Designing a minibinder for a ketosteroid isomerase-related protein

The surface that the binder covers is made of helices, loops and a few strand residues, with nonpolar side chains lying among arginines and acidic residues. It belongs to a ketosteroid isomerase-related protein from Actinomycetes, and the sequence shown may be a single domain of it. The binder has 64 residues, and its first two helices and the adjoining loops face the target.

Target sequence: MTERDHGVAGPREIVERLRRGLLGEAGAVEFTEDAVYETPFALPGMARRFTGRAAIQRHLADRAAEGMRAALDIREAVATIYDTTDPEVVAFEFDLSGVRSENAAALAGTPFRFTSSIGVLRARDGQIAHWRDFPNFLGGAEAAGALPRLAALLGGQTMP

Starting binder: SEEEEEILADLLIIVDILEWFYGPAGDDDDDSEAFLQIIADLMRRNPDYSDEMIERFIERYRAR

The two are predicted to dock like this:
Amino acid sequence: MTERDHGVAGPREIVERLRRGLLGEAGAVEFTEDAVYETPFALPGMARRFTGRAAIQRHLADRAAEGMRAALDIREAVATIYDTTDPEVVAFEFDLSGVRSENAAALAGTPFRFTSSIGVLRARDGQIAHWRDFPNFLGGAEAAGALPRLAALLGGQTMP
Amino acid sequence: SEEEEEILADLLIIVDILEWFYGPAGDDDDDSEAFLQIIADLMRRNPDYSDEMIERFIERYRAR
């Protein structure tokens, strides 16, 4: 037990706040001024690293505005959190579920569930100092009903 | 056609997922061109996509 637990959120609590943010709840996490956000699995040519609070907040706000509004209505988010030997660092998984929206066409109104991402997060002074974010793109494509189209696009084949 | 409209809608869903996970076709950022180029290049290698379909995809992507 550390003295830093006196009202200063640790990495587990910060991940819980991130989870609630996926559901649209107020209670935004804060980044340290010099924070780093990374997406190491992003495709070549996409940004994989954002440095500084302002750049990260702008990026994430832009993502929220553009998001999965087309296909998925997220109703639940579950975090599975793993402690590490460094008390400032946790790894975690997010599992999302809900109902496919009208933009999922023939699948509209049906339930979905998938593991949306894995992350590794370092907290400092109740804020995110470093976050490596690993989205499950194929799982998202499947949940949105686009996996057959993606498979056809990638393979040059028609998928039933 | 109706089939072509369905294909274009599905391709935009794929782009929406990419943008949700990795960042929007942004603003002043050439990253929007990266997503566009990746998908357009895949379409060009696939005989199911005519040049007209690719141009329609590009047009709709940029109009969002």

All structures and outcomes here are computed, so every effect on binding is a presumably reasonable prediction and not a measurement. Mutations are always in the binder, and each trial is compared with the baseline, the best design up to that point.

Problem 1. What comes of making D16A, E19H and F21Q together in the first helix?

Solution. The variant is superior by the score and becomes the baseline. Residue 16 shifts from target A70 to R69. H19 packs on target E66, where the old glutamate put like charges close together. Q21 gives up the phenylalanine's packing on target F114 and F137 but stays against P135 and hydrogen bonds to the backbone of N136. Binder Y22 also gains a hydrogen bond to the backbone of target P135, and binder R64 a salt bridge with E66. Less repulsion and new polar contacts may both help, but no single mutation can take the credit.

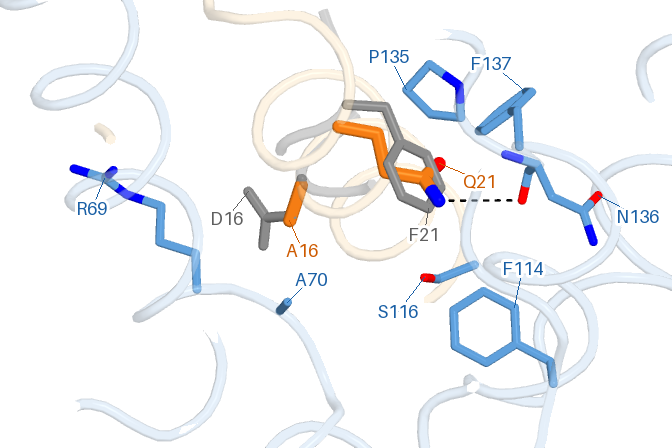
F21Q and D16A near target R69, A70, P135 and N136, with old side chains gray, new ones orange and target residues blue. Dashes in these pictures mark polar contacts in a single prediction; the discussion ignores those that don't recur across predictions.

Problem 2. How does the design fare with Y22F in the first helix, S32L in a loop and R45A in the second helix?

Solution. The calculation strongly disfavors it and finds no reliable placement on the target. Binder S32 has no lasting contact and R45 only grazes target G156. Y22 lies against target T39, F41, A42 and P135, and phenylalanine lacks the hydroxyl for its hydrogen bond. That makes Y22F a suspect, though this trial cannot separate the three.

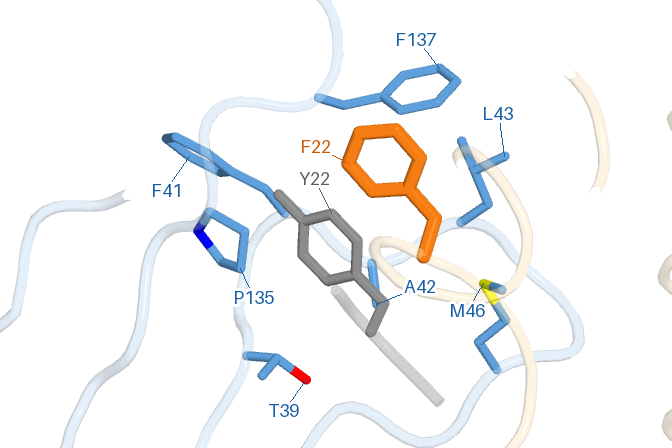
Y22F overlaid on the baseline pose, among target T39, F41, A42 and P135.

Problem 3. What does Q21D do in the first helix?

Solution. It is far inferior by the score, and the binding pose becomes uncertain. Aspartate is shorter than glutamine and may not reach the backbone of target N136. It also brings a charge to a site beside P135 that accommodates neutral phenylalanine or glutamine, which is probably costly.

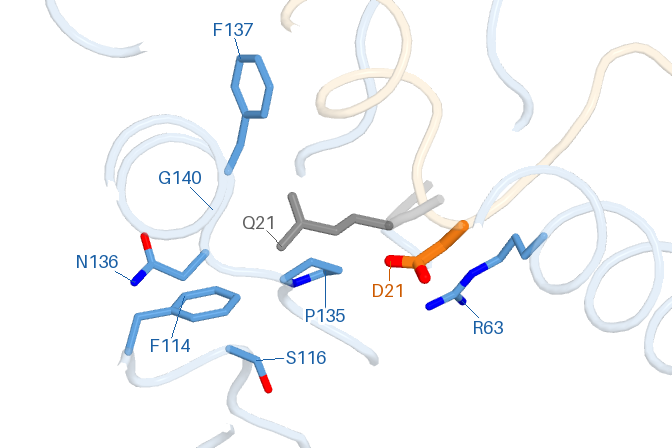
Q21D overlaid on the baseline pose, near target P135, N136 and F137.

Problem 4. What happens with I7W, early in the first helix?

Solution. This mutation is heavily disfavored by the calculation. Isoleucine packs against target R149, whereas the tryptophan variant has no dependable pose. The large ring may fit poorly there, but the contacts do not establish a cause.

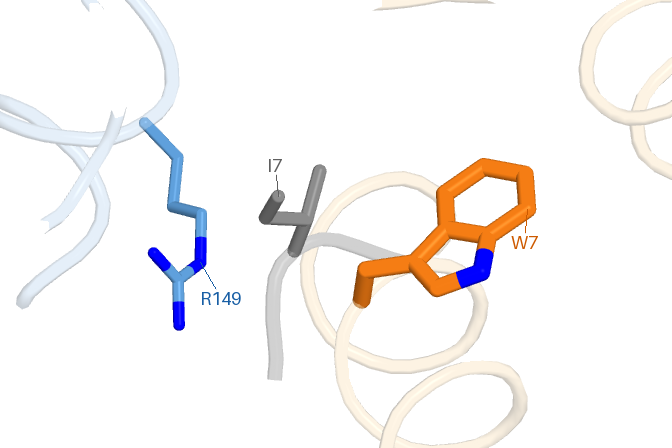
I7W beside target R149.

Problem 5. What is the effect of D10E, one helical turn further along?

Solution. The score rates it superior, and it is carried forward. Both acids pack on target R149 and form a salt bridge with it. With glutamate, binder Y49 also hydrogen bonds to R149, binder N46 bonds to the backbone of target A152, and binder A16 touches target A70. The extra methylene may preserve the charge pair while letting the rest of the binder settle more closely.

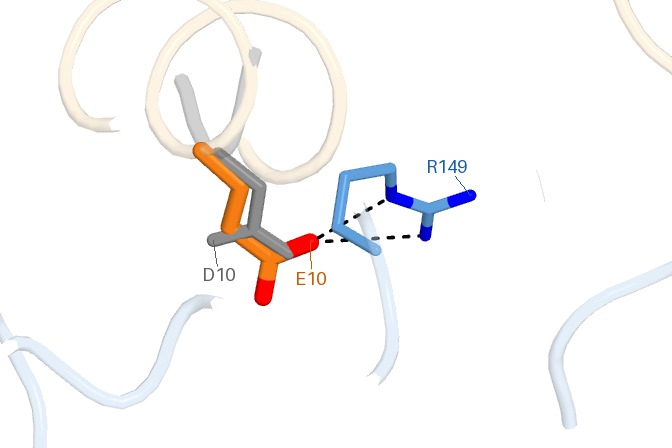
D10E beside target R149.

Problem 6. How does Y22F behave on its own?

Solution. By the score it is far inferior. The ring still packs on target F41, A42, M46 and P135 and now touches F137, but it loses T39 and the hydrogen bond to the backbone of P135. Since only the hydroxyl is removed, that bond appears to matter greatly, and this mutation could by itself account for the result of trial 2.

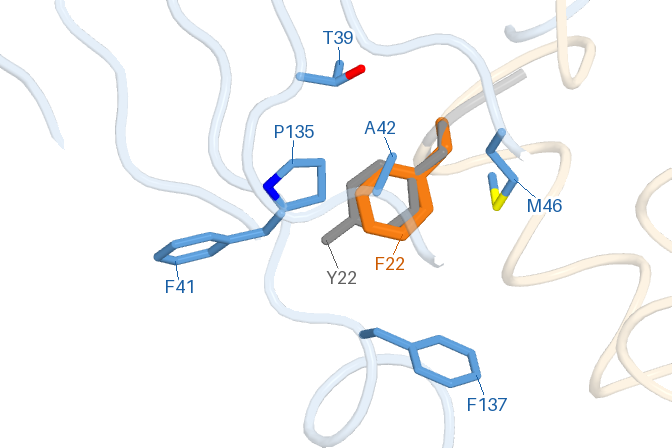
Y22F among target T39, F41, A42, M46, P135 and F137.

Problem 7. What follows from N46I and D48H, after the second helix, with R64Q at the C terminus?

Solution. The set is strongly disfavored by the calculation, which cannot place the binder with confidence. Isoleucine cannot make the side-chain hydrogen bond from binder N46 to the backbone of target A152. Glutamine cannot keep the salt bridge from binder R64 to target E66, although it removes a like charge near target R69. Binder D48 has no stable contact. Either polar loss might contribute.

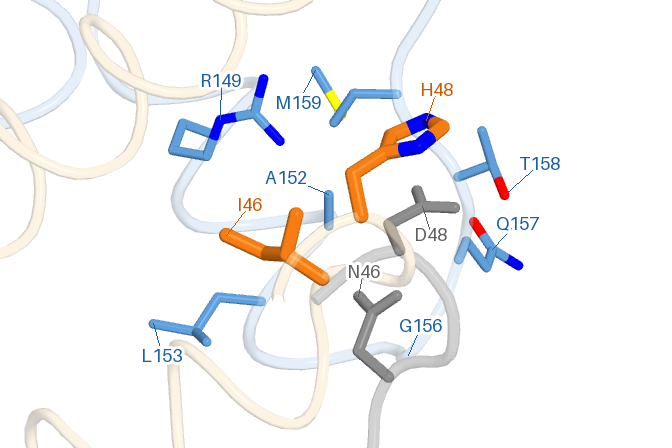
N46I and D48H overlaid on the baseline pose, near target A152, L153 and G156.

Problem 8. What does D27E do in the loop between the first two helices?

Solution. It proves far inferior by the score, with no trustworthy pose. Binder D27 makes no persistent contact with the target in this baseline, so the contacts leave the result unexplained.

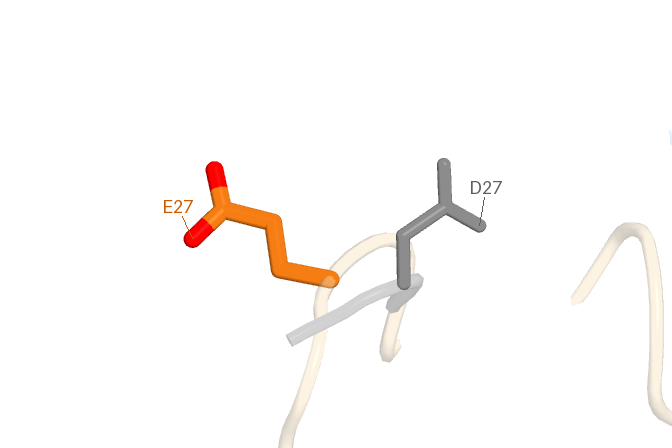
D27E overlaid on the baseline pose, with no target residue near enough to draw.

Problem 9. How do I13Y and I17M in the first helix combine with I38K in the second?

Solution. The calculation disfavors them by a wide margin and settles on no clear pose. Binder I13 rests on target A71, I17 on A70, F137, G140 and A144, and I38 on P44. These partners are all nonpolar, so added bulk, flexibility or charge could each be at fault.

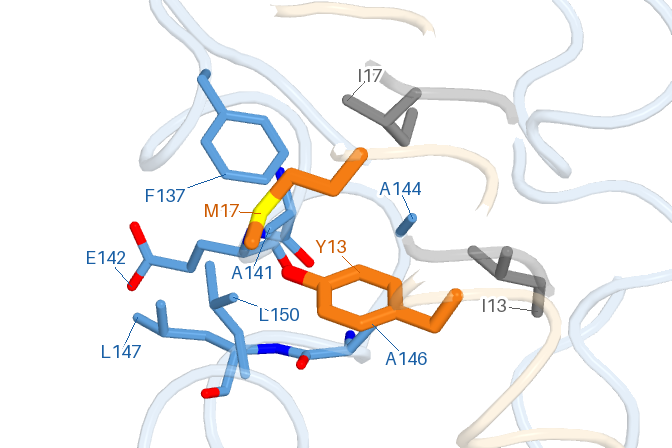
I17M and I13Y overlaid on the baseline pose, with target F137, A141, A144 and A146.

Problem 10. What results from L18Q in the first helix?

Solution. The variant is far inferior by the score and cannot be positioned reliably. Leucine packs on target L43 and F137. A polar amide between these hydrophobic side chains would probably shed water without finding a hydrogen bond partner.

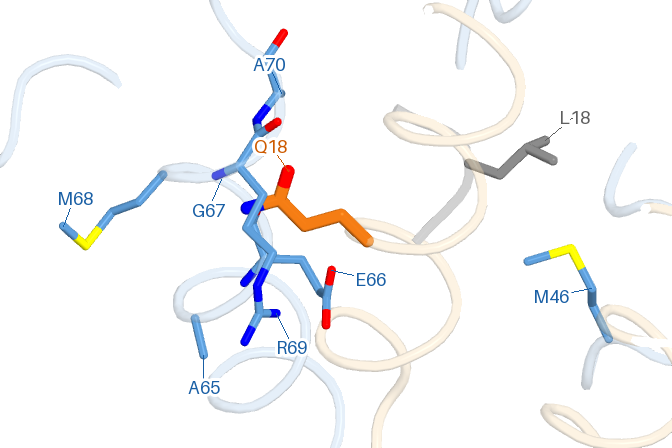
L18Q overlaid on the baseline pose, with target M46, E66, M68 and R69.

Problem 11. What does F35P do near the start of the second helix?

Solution. It is strongly favored by the calculation and becomes the baseline. Proline packs on target M46, as phenylalanine does. The gains lie elsewhere: binder A25 and D27 form backbone-to-backbone hydrogen bonds with target A47 and G45, respectively, and binder A16 touches target E66. Proline often suits the first turn of a helix, and its small, rigid ring may let the preceding loop lie against the target's backbone.

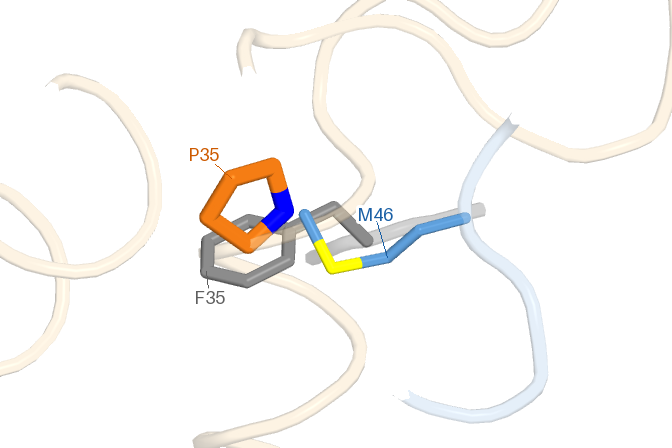
F35P beside target M46, with the old binder overlaid on the new pose.

Problem 12. What comes of I13E and H19R in the first helix with R45M in the second?

Solution. Together they are inferior by the score. E13 adds a hydrogen bond to the backbone of target A71, and R19 a salt bridge with target E66. However, M45 lacks the backbone hydrogen bonds that R45 makes with target T158 in this baseline, and binder L42 loses its bond to target Q157. Binder A16 and I17 also lose some packing. The losses seem to outweigh the gains, though no mutation is isolated.

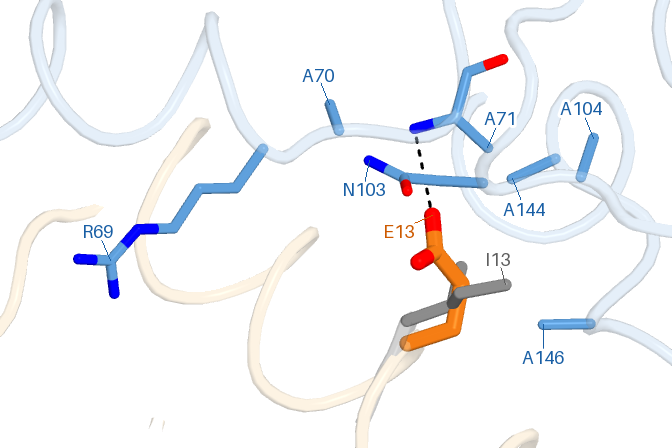
I13E near target R69, A70 and A71.

Problem 13. How does I14L fare in the first helix?

Solution. The score is essentially unchanged, so the baseline stays. Leucine keeps target A146 and L150 but lets go of F137 and R149. Binder I13 picks up A146, while binder A16, I17 and W20 lose a little packing. Either aliphatic shape appears adequate here.

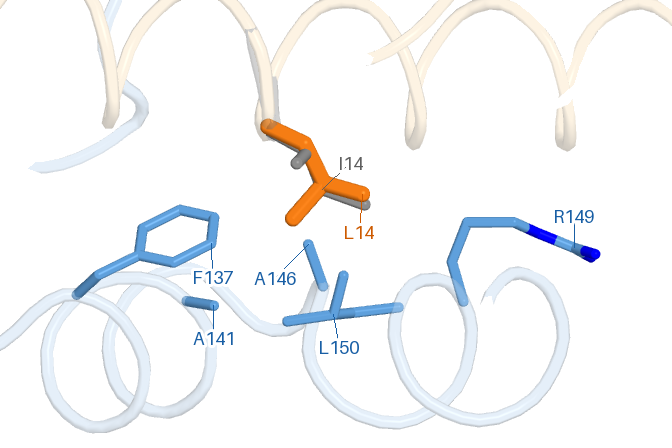
I14L among target F137, A146, R149 and L150.

Problem 14. What happens when L18Y in the first helix joins D31N in the loop and P35Y in the second helix?

Solution. The combination is heavily disfavored by the calculation. The binder shifts, and none of the new residues holds a lasting contact. Position 18 leaves target L43 and F137, position 35 leaves M46, and position 31 no longer brushes G45. The tyrosines may be too large for this pose, but their effects cannot be separated.

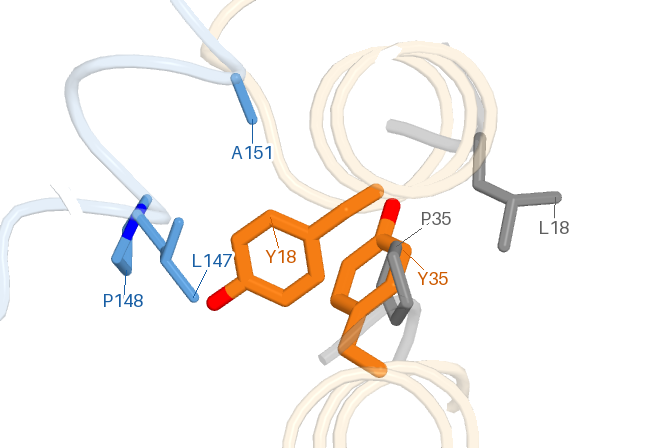
L18Y and P35Y with target L147, P148 and A151, the old binder overlaid on the new pose.

Problem 15. What is the effect of R45S at the end of the second helix?

Solution. The calculation has no real preference, and R45 is retained. Serine keeps the same hydrogen bonds to target T158. They use the binder's backbone, which probably explains why the long, charged side chain is dispensable.

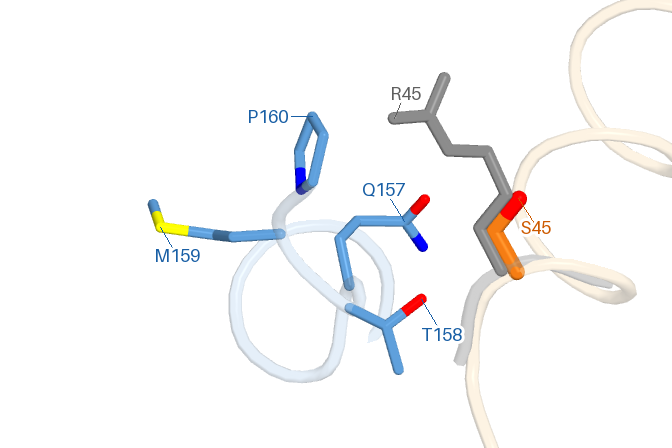
R45S near target Q157, T158, M159 and P160.

Problem 16. How does I14L fare alongside the loop mutations G26S and D27E?

Solution. The variant is about level with the baseline by the score and is not adopted. L14 again keeps target A146 and L150, S26 skims target G45, M46 and A47 as glycine does, and E27 preserves the backbone bond to G45. D27E is thus tolerated here, unlike in trial 8, perhaps because the loop is now held against the target.

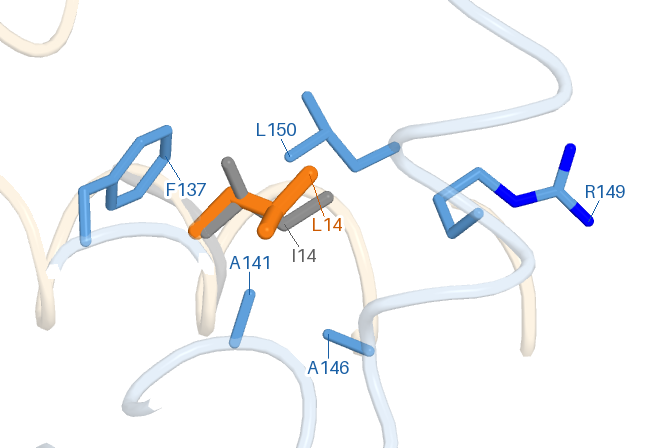
I14L near target F137, A146, R149 and L150.

Problem 17. What does D31E do in the same loop?

Solution. It is neither favored nor disfavored by the calculation, and the baseline stands. Aspartate only grazes target G45, and glutamate has no regular partner, so little seems to be at stake. The contact between binder A16 and target E66 lapses without evident cost.

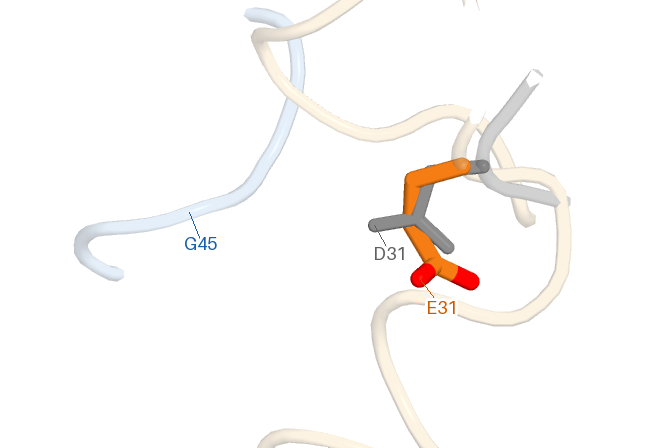
D31E near target G45.

Problem 18. What follows from G23P, just after the first helix?

Solution. The score marks it as far inferior. Glycine lightly touches target M46, H59 and R63. Proline packs on target H59 and L60, and binder P24 gains a backbone bond to H59, but binder Y22 loses its bond to target P135. Proline may distort the turn that positions the tyrosine, costing the same hydrogen bond as in trial 6.

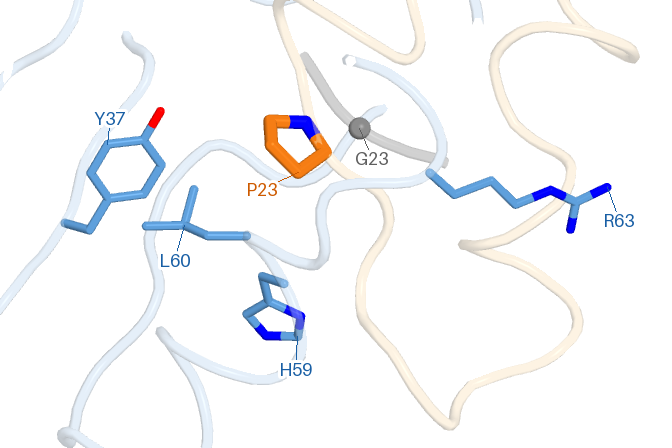
G23P near target Y37, H59, L60 and R63.

Problem 19. What does I14K do in the first helix?

Solution. The calculation strongly disfavors it and gives no credible pose. Isoleucine sits among target F137, A146, R149 and L150. Lysine would put a positive charge in a largely hydrophobic site next to an arginine, a likely reason why it fares so differently from leucine.

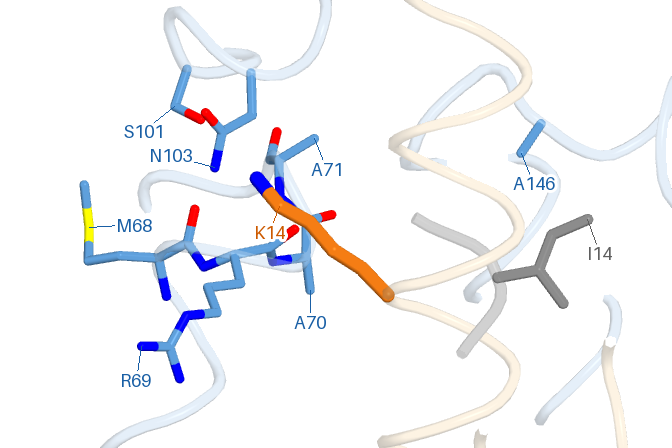
I14K overlaid on the baseline pose, with target R69, A70, A71 and A146.

The best design overall comes from trial 11 and carries D10E, D16A, E19H, F21Q and F35P. It is far superior to the start by the score, and its interface is predicted with confidence.

Final binder: SEEEEEILAELLIIVAILHWQYGPAGDDDDDSEAPLQIIADLMRRNPDYSDEMIERFIERYRAR

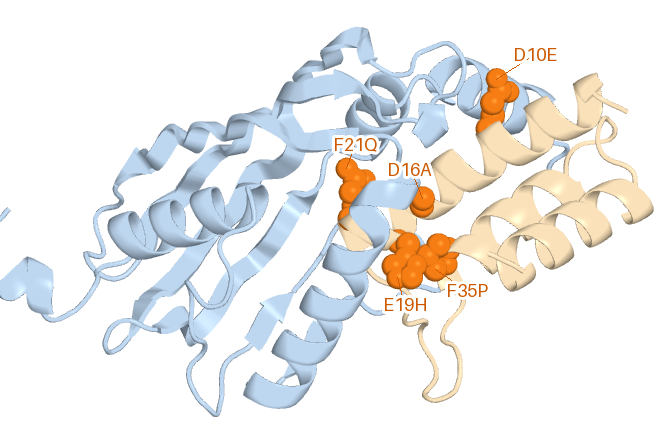
The final complex, with the target pale blue, the binder pale orange and the side chains that differ from the start as orange spheres.

For this target, the predictions favor a first helix with aliphatic side chains at binder positions 14 and 18, packed around target F137. Binder I17 joins that patch and W20 lies against target L72, I74, L96 and F114, although neither is tested alone. Position 22 calls for tyrosine, whose hydroxyl reaches the backbone of target P135, and position 21 for a neutral residue such as glutamine. Beside target R149, glutamate is preferred to aspartate at 10, and isoleucine to tryptophan at 7.

Beyond that helix, the predictions favor glycine at 23 and proline at 35, with the loop between them bonded to the backbone of target G45 and A47. Binder I39 and L42 cover target L153, and the backbone at 45 meets target T158 with either arginine or serine. They disfavor charge at 14 or 21, a polar amide at 18, and any mutation that costs Y22 its hydrogen bond.